# Shaping a minibinder for a YolD-like protein

The target was a YolD-like family protein from an unclassified Bacillus.

Target sequence: MPLIDDSESEEYNQSICYAMEYNLPVRIRVWADGFTSDITGHIHWVDPFMNLLRVEVKTGEYEQIVFEDVIGVTVVN

Starting minibinder: PPLSPEQRRRIRRVAERVAERAARRLRGGSSSSRRYTLLDAGLLQVLREYAEEAARRGEEASEEELERVAEAFAAQ

Structure prediction before any mutation:
């Protein structure tokens, strides 16, 4: 698994905050089960206590992401 | 209806302040920075929802109101 330092984590958090404020889609890169995958959609909800994101990838379809597994966040403008 | 620019600035200011205070309280313990990294995003989410509900009633949320909501959320 790629190592993510505090500075990178904060960048991801800032991108998440920005995307939520302006209702912009995000592409989130996840490391899980030895694979990298991308999840693209709108952040529906965050849980800072369980450290989870819920991303709406299509109308009514959600992917739940554990923030510890996130290795990239790109705001789609 | 969309929140006014003033409401949006107020929300950002309160979220940043409360998140910083919460982070300071946690520094004295064992912490993974990633464990609490989403607190800013969570606070923005909660404050925006509160302010949007107030806006539906024709009201603006004061900074004091937003602070109370933010602190209650962060204290979970």
């Amino acid at each position: 698994m790629p190592l993510i330092d505090d500075s990178e984590s904060e960048e991801y958090n800032q991108s998440i905050c920005y995307a939520m404020e302006y209702n912009l889609p995000v592409r989130i890169r996840v490391w899980a089960d030895g694979f990298t995958s991308d999840i693209t959609g709108h952040i529906h909800w965050v849980d800072p206590f369980m450290n989870l994101l819920r991303v709406e990838v299509k109308t009514g379809e959600y992917e739940q992401i554990v923030f510890e597994d996130v290795i990239g966040v790109t705001v789609v403008n | 209806p969309p929140l006014s620019p003033e409401q949006r600035r107020r929300i950002r200011r309160v979220a940043e302040r409360v998140a910083e205070r919460a982070a300071r309280r946690l520094r004295g313990g064992s912490s993974s920075s990633r464990r609490y990294t989403l607190l800013d995003a969570g606070l923005l989410q909660v404050l925006r929802e509160y302010a949007e509900e107030a806006a539906r009633r024709g009201e603006e949320a004061s900074e004091e109101e937003l602070e109370r909501v933010a602190e209650a959320f962060a204290a979970q």

All structures and outcomes described here were computed, not measured in an experiment.

## The binder's central helix and its neighbors

The first candidate, p.Arg34Trp/p.Ala41Gln/p.Gln45Trp/p.Arg48Lys, was predicted to grip the target far less tightly than the starting baseline. The binder's Arg34, Gln45 and Arg48 had hydrogen-bonded to the target's backbone, while Ala41 rested against target Val46. Lost bonds and added bulk were plausible causes, but the variant could not be placed reliably.

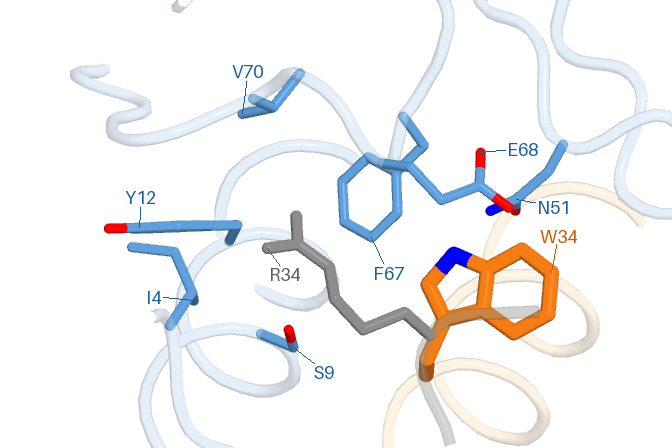
The p.Arg34Trp swap laid onto the earlier pose near target Ser9, Phe67 and Val70, with the old side chain gray, the new one orange and target residues blue. Dashes in these pictures mark polar contacts in a single prediction; the text goes by what most predictions agree on, which may be fewer bonds.

Next, p.Arg8Glu/p.Arg48Asn/p.Glu49Leu/p.Gln76Glu performed far worse than the baseline in the predictions. Binder Arg8 had formed a salt bridge with target Glu21, and Gln76 had leaned on target Phe49. Making the binder more negative may have repelled this acidic target, though the new contacts were uncertain.

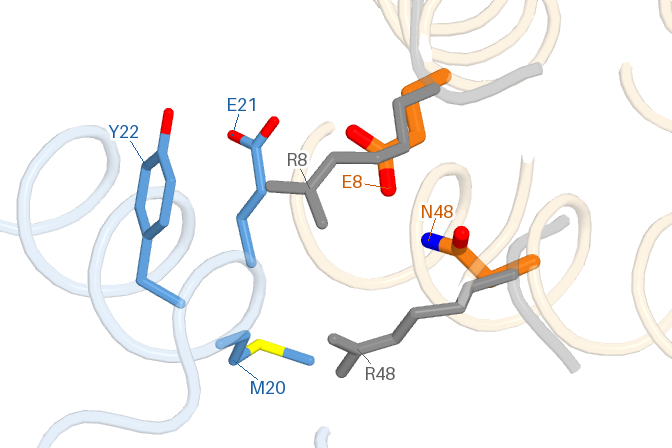
The p.Arg8Glu/p.Arg48Asn swaps beside target Met20, Glu21 and Tyr22.

For p.Arg12Met/p.Ser33Asp/p.Leu39Glu/p.Arg48Val, the computed effect on binding was unfavorable. Methionine could not replace binder Arg12's salt bridge to target Glu21, and acids arrived at positions that had met target Asp6 and Pro48. No dependable arrangement emerged to show which change mattered.

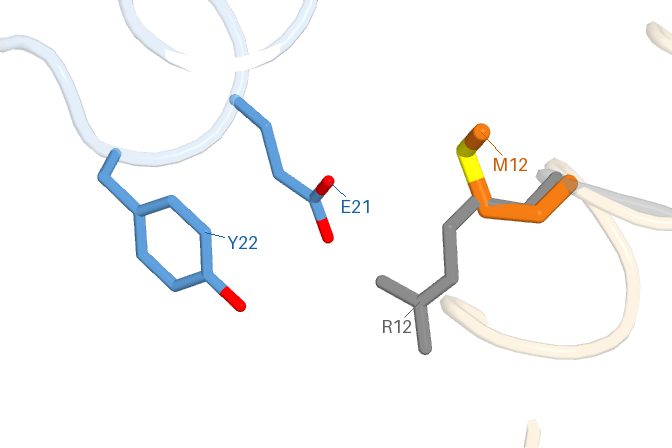
The p.Arg12Met swap overlaid on the earlier pose, with target Glu21 and Tyr22.

## Around the target's Asn13 and Pro48

The p.Asp40Gln form was predicted to grip more tightly and became the baseline. Binder Asp40 had hydrogen-bonded to target Asn13, but sat close to the like charge of target Glu10. Neutral glutamine settled against target Cys17 instead. Relief from repulsion probably helped, even though binder Arg34 gave up its bonds to the target's backbone in this model.

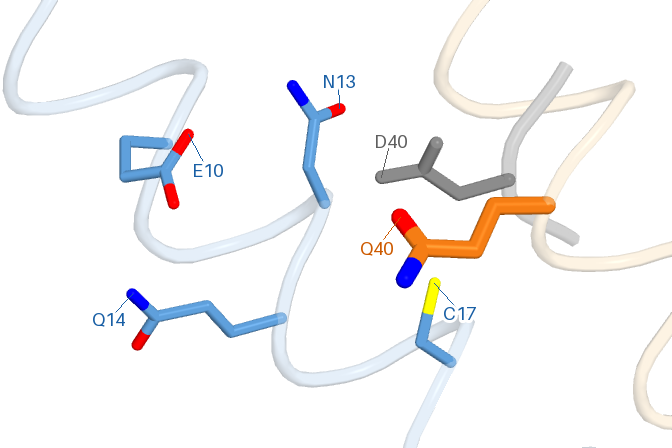
The p.Asp40Gln swap among target Glu10, Asn13, Gln14 and Cys17.

Adding p.Arg35Gln outperformed that baseline in the modelling and was carried forward too. Binder Arg35 had only grazed target Pro48 and Asn51, whereas the shorter glutamine hydrogen-bonded to that proline's backbone. Binder Leu26 also came against target Phe49, suggesting a closer fit along this loop.

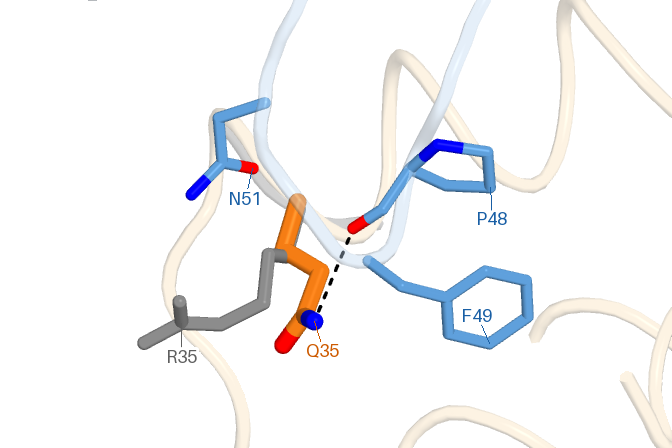
The p.Arg35Gln swap near target Pro48, Phe49 and Asn51.

The predicted effect of p.Thr37Tyr/p.Ala41Gln/p.Gly42Ser/p.Leu44Met was strongly unfavorable. Binder Thr37 had nestled against target Asn13 and Phe67, with Ala41 and Gly42 just reaching target Val46. Enlarging all three may have crowded the central helix's contact face, but there was no trustworthy structure to check.

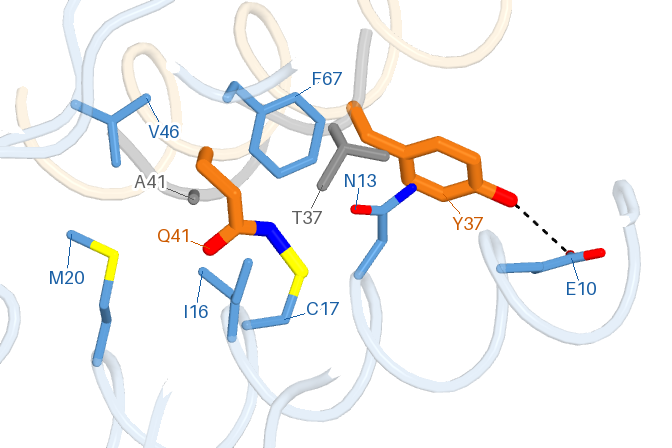
The p.Thr37Tyr/p.Ala41Gln swaps with target Asn13, Ile16, Val46 and Phe67.

With p.Arg34Gly/p.Leu39Lys/p.Gln40Met/p.Leu44Ile, the modelled grip was far weaker. Glycine surrendered most of binder Arg34's packing against target Phe67 and Glu68, and Met40 scarcely reached target Cys17. Binder Lys39 still met target Pro48, while Ile44 added target Met20 and Glu21. Trading a long side chain for helix-destabilizing glycine may have outweighed those additions.

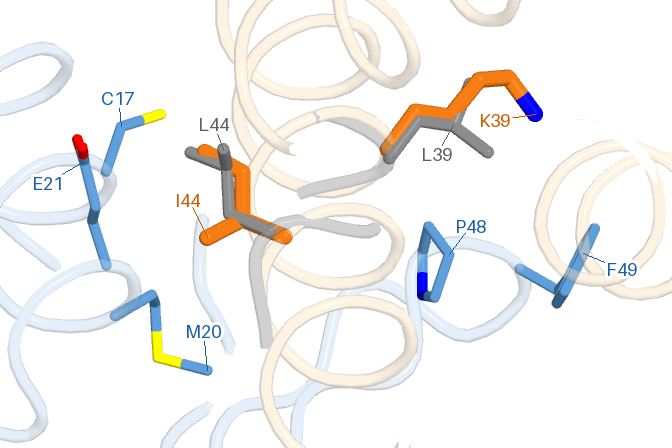
The p.Leu44Ile/p.Leu39Lys swaps with target Cys17, Met20, Glu21 and Pro48.

The p.Thr37Val/p.Leu38Met/p.Gln40Thr/p.Arg48Thr candidate was predicted to perform better than the baseline and replaced it. Binder Val37 lost threonine's hydrogen bond but fitted against target Ser9, Tyr12, Asn13 and Phe67. Flexible Met38 kept leucine's contacts with target Val46, Pro48, Asn51, Leu53 and Phe67, and also reached Leu52.

Binder Thr40 lay against target Asn13, which gained a hydrogen bond from binder Glu16. Binder Thr48 made no lasting contact, so the arginine's backbone bonds were dispensable here. Better nonpolar packing could explain the gain, although no single swap could claim it.

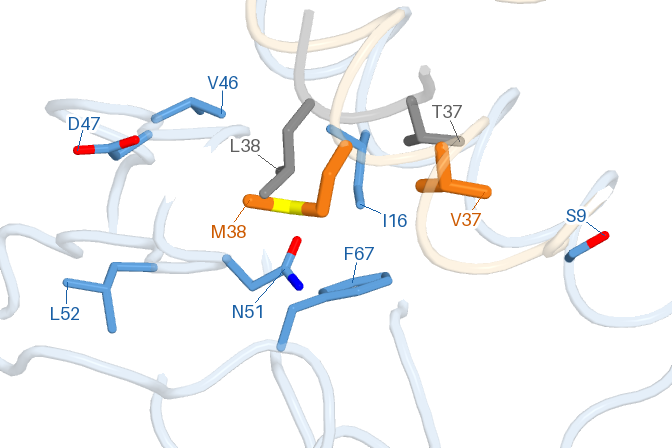
The p.Leu38Met/p.Thr37Val swaps among target Ser9, Val46, Leu52 and Phe67.

## Along the target's first helix

For p.Leu44Phe, the computed effect on binding was strongly unfavorable. The ring touched the same target residues as leucine: Cys17, Met20 and Glu21. However, binder Arg12 lost its salt bridge to that glutamate, so the larger side chain may have disturbed a neighboring interaction.

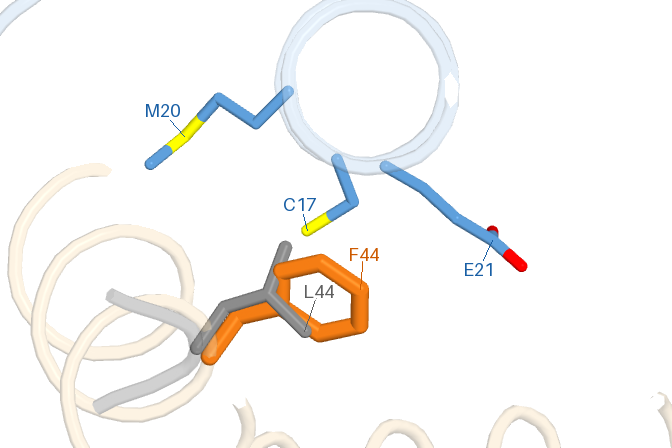
The p.Leu44Phe swap beside target Cys17, Met20 and Glu21.

The p.Glu16Asp form was expected to grip far less tightly. Glu16, on the binder's first helix, had hydrogen-bonded to target Asn13, while aspartate found no stable partner. With the same charge but one carbon fewer, it probably fell short.

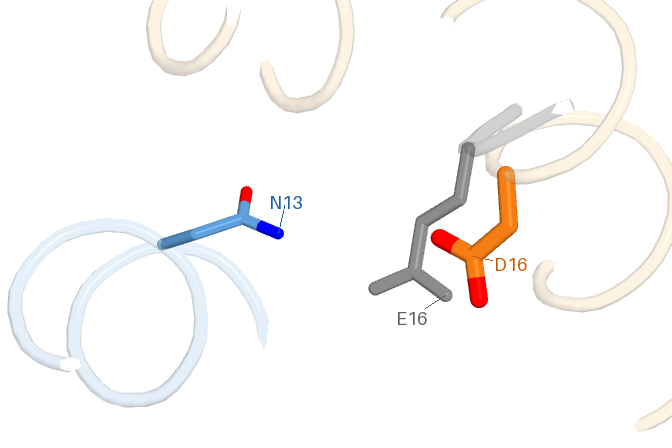
The p.Glu16Asp swap with target Asn13.

Against the target, p.Arg12Glu/p.Val37Asp/p.Leu39Val/p.Ala41Gly was predicted to fare far worse than the baseline. It reversed the charge facing target Glu21, put an acid where valine had met target Tyr12 and Phe67, and trimmed side chains beside target Pro48 and Val46. Repulsion and charge burial were possible costs, though the binder's placement was unresolved.

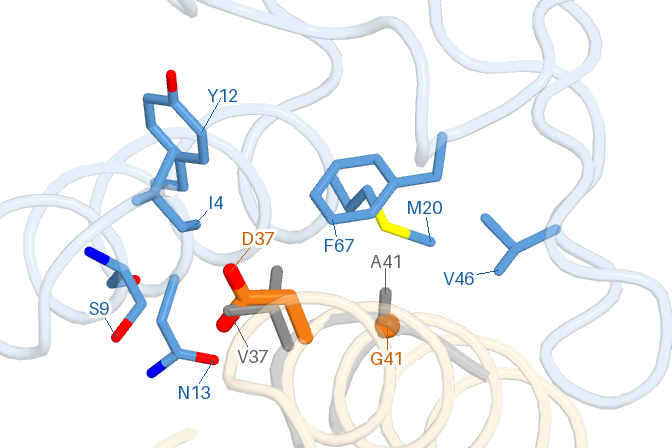
The p.Val37Asp/p.Ala41Gly swaps superimposed on the earlier pose, with target Tyr12, Asn13, Val46 and Phe67.

The modelled effect of p.Glu16Tyr/p.Ser33Thr/p.Leu39Phe/p.Ala41Leu was strongly unfavorable. Binder Glu16 and Ser33 had hydrogen-bonded to target Asn13 and Asp6, respectively, while the other two positions supplied nonpolar contacts. Every replacement was larger, which suggested crowding, but the predicted complex was too uncertain to confirm it.

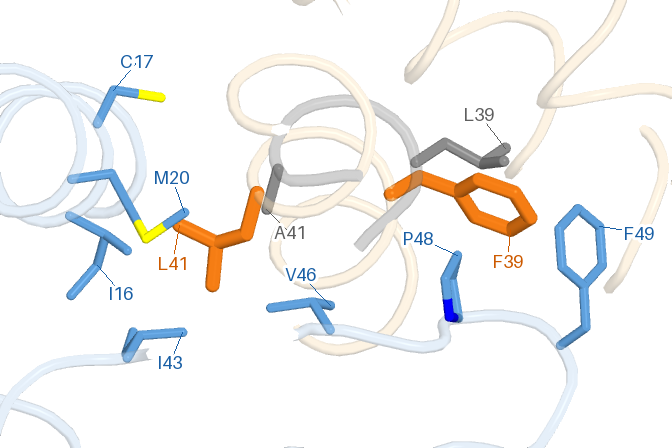
The p.Ala41Leu/p.Leu39Phe swaps near target Ile16, Met20, Val46 and Pro48.

## The surface around the target's Phe67 and Asn13

The p.Met38Lys/p.Ala41Leu/p.Leu44Trp/p.Ala74Gln form had a far looser predicted grip. Lysine brought charge to the position that had met target Val46, Leu53 and Phe67, a greasy patch unlikely to welcome it. Extra bulk at binder positions 41 and 44 may have contributed, although no convincing binding geometry emerged.

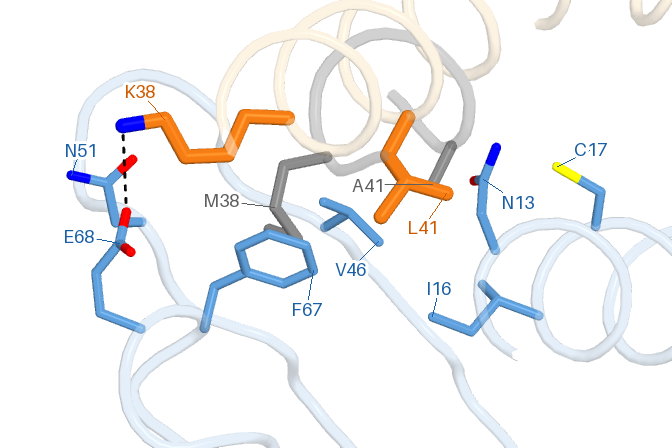
The p.Met38Lys/p.Ala41Leu swaps with target Ile16, Val46, Asn51 and Phe67.

The p.Arg8Ala/p.Arg12Tyr/p.Arg34Glu/p.Phe73Ala candidate performed far below the baseline in the calculations. In that baseline, binder Arg34 donated hydrogen bonds to the backbone of target Pro2, Phe67 and Val70, which glutamate could not do. The arginines facing target Glu21 also disappeared, as did the ring against target Pro48 and Phe49. Where the replacements sat remained unclear.

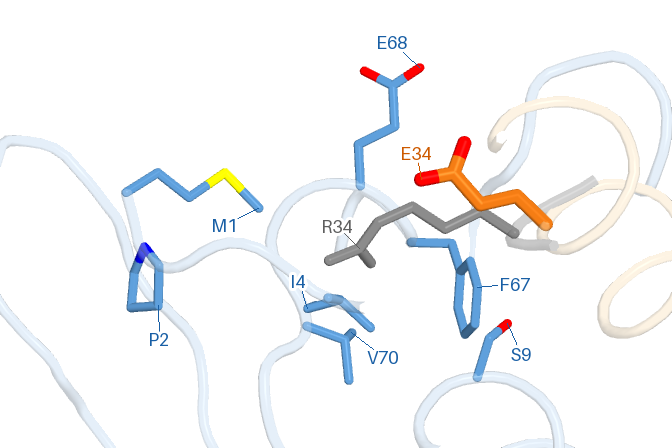
The p.Arg34Glu swap among target Pro2, Ile4, Phe67, Glu68 and Val70.

For p.Glu16Val, the predicted effect on binding was strongly unfavorable. Valine could not reproduce the hydrogen bond to target Asn13 and made no persistent contact of its own. Together with the aspartate result, this suggested that binder position 16 needed both reach and a suitable polar tip.

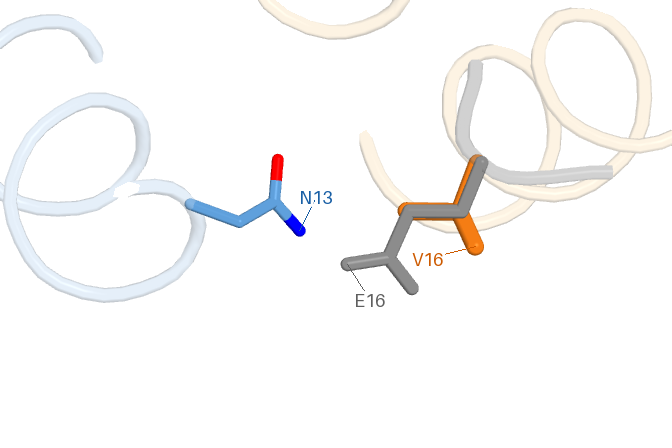
The p.Glu16Val swap beside target Asn13.

## The target's Phe49 loop and Val46 strand

The p.Ala74Ile form was predicted to grip about as tightly as the baseline, which stayed in place. Both side chains, on the binder's third helix, merely brushed target Phe49. The extra nonpolar bulk apparently found little to do there.

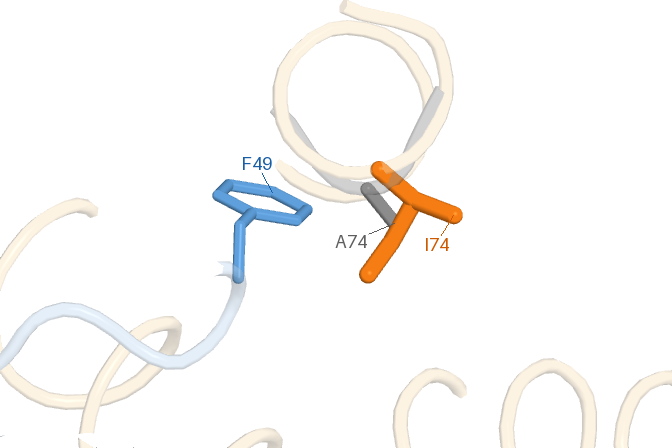
The p.Ala74Ile swap near target Phe49.

The p.Glu16Arg/p.Glu20Arg/p.Met38Leu/p.Leu43Ile variant did far worse than the baseline in the predictions. Binder Arg16 exchanged the bond to target Asn13 for a salt bridge with target Glu10, and restoring leucine at position 38 lost target Leu52. Binder positions 20 and 43 had no sustained target contact before or after. The new salt bridge evidently did not offset the combined costs.

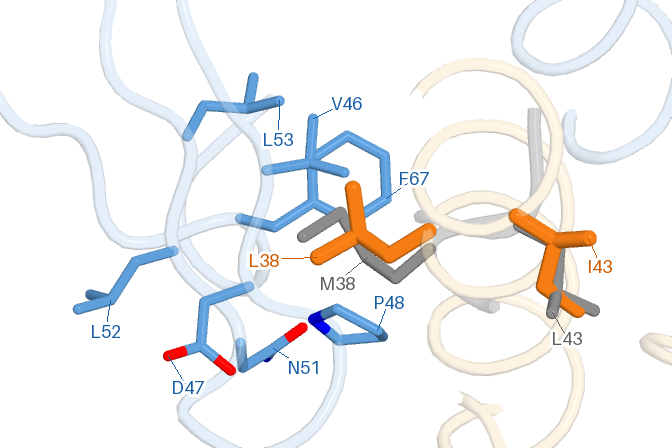
The p.Met38Leu/p.Leu43Ile swaps with target Val46, Pro48, Leu52 and Phe67.

On its own, p.Ala41Leu had a strongly unfavorable computed effect on binding. Leucine kept alanine's contact with target Val46 and added Ile16 and Met20. Meanwhile, binder Arg34 lost its hold on target Pro2 and Glu68, and binder Val37 lost target Tyr12. The larger residue may have acted as a wedge, gaining local contacts while unseating the helix farther along.

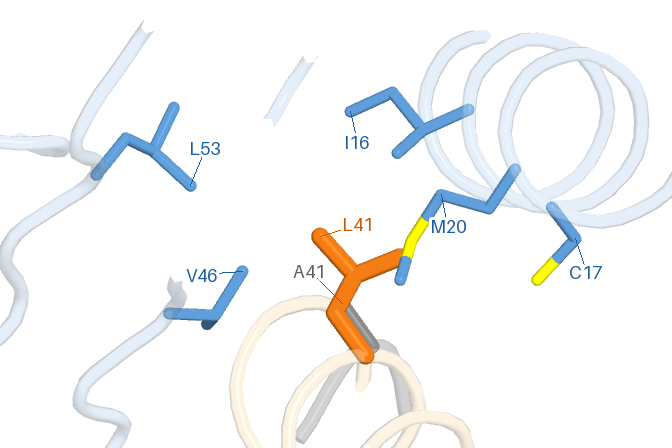
The p.Ala41Leu swap among target Ile16, Met20, Val46 and Leu53.

## The whole interface

The best design carried p.Arg35Gln/p.Thr37Val/p.Leu38Met/p.Asp40Thr/p.Arg48Thr. It was predicted to perform far better than the start, with a confidently modelled interface.

Final sequence: PPLSPEQRRRIRRVAERVAERAARRLRGGSSSSRQYVMLTAGLLQVLTEYAEEAARRGEEASEEELERVAEAFAAQ

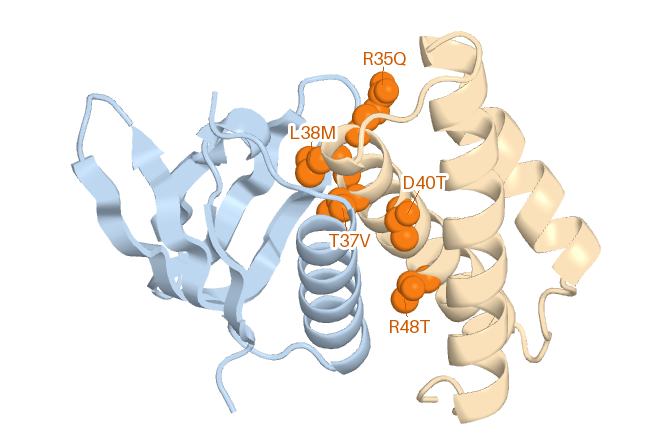
The final complex, with the target pale blue, the binder pale orange and side chains that differ from the start as orange spheres.

The predictions favored a closely fitted central helix on the binder. Compact Val37 and flexible Met38 covered the largely nonpolar surface around target Phe67, although they arrived with other swaps. Small Ala41 suited the space by target Val46, and Leu44 suited target Cys17 and Met20. Neutral residues were favored at binder position 40, near target Glu10, and glutamine was preferred to arginine at 35, though its backbone bond did not persist.

Around that core, the favored binder used Glu16 to reach target Asn13, Arg8 and Arg12 to engage target Glu21, and Arg34 to bond to the target's backbone, with Phe73 against target Pro48 and Phe49. Of these binder residues, only Glu16 was tested alone.

The clearest things to avoid in the binder, by these predictions, were an acid at 40, a shorter side chain at 16, and added bulk such as leucine at 41 or phenylalanine at 44. Combined swaps also argued, less directly, against charge at 37 or 38 and against replacing the arginines at 8, 12 and 34.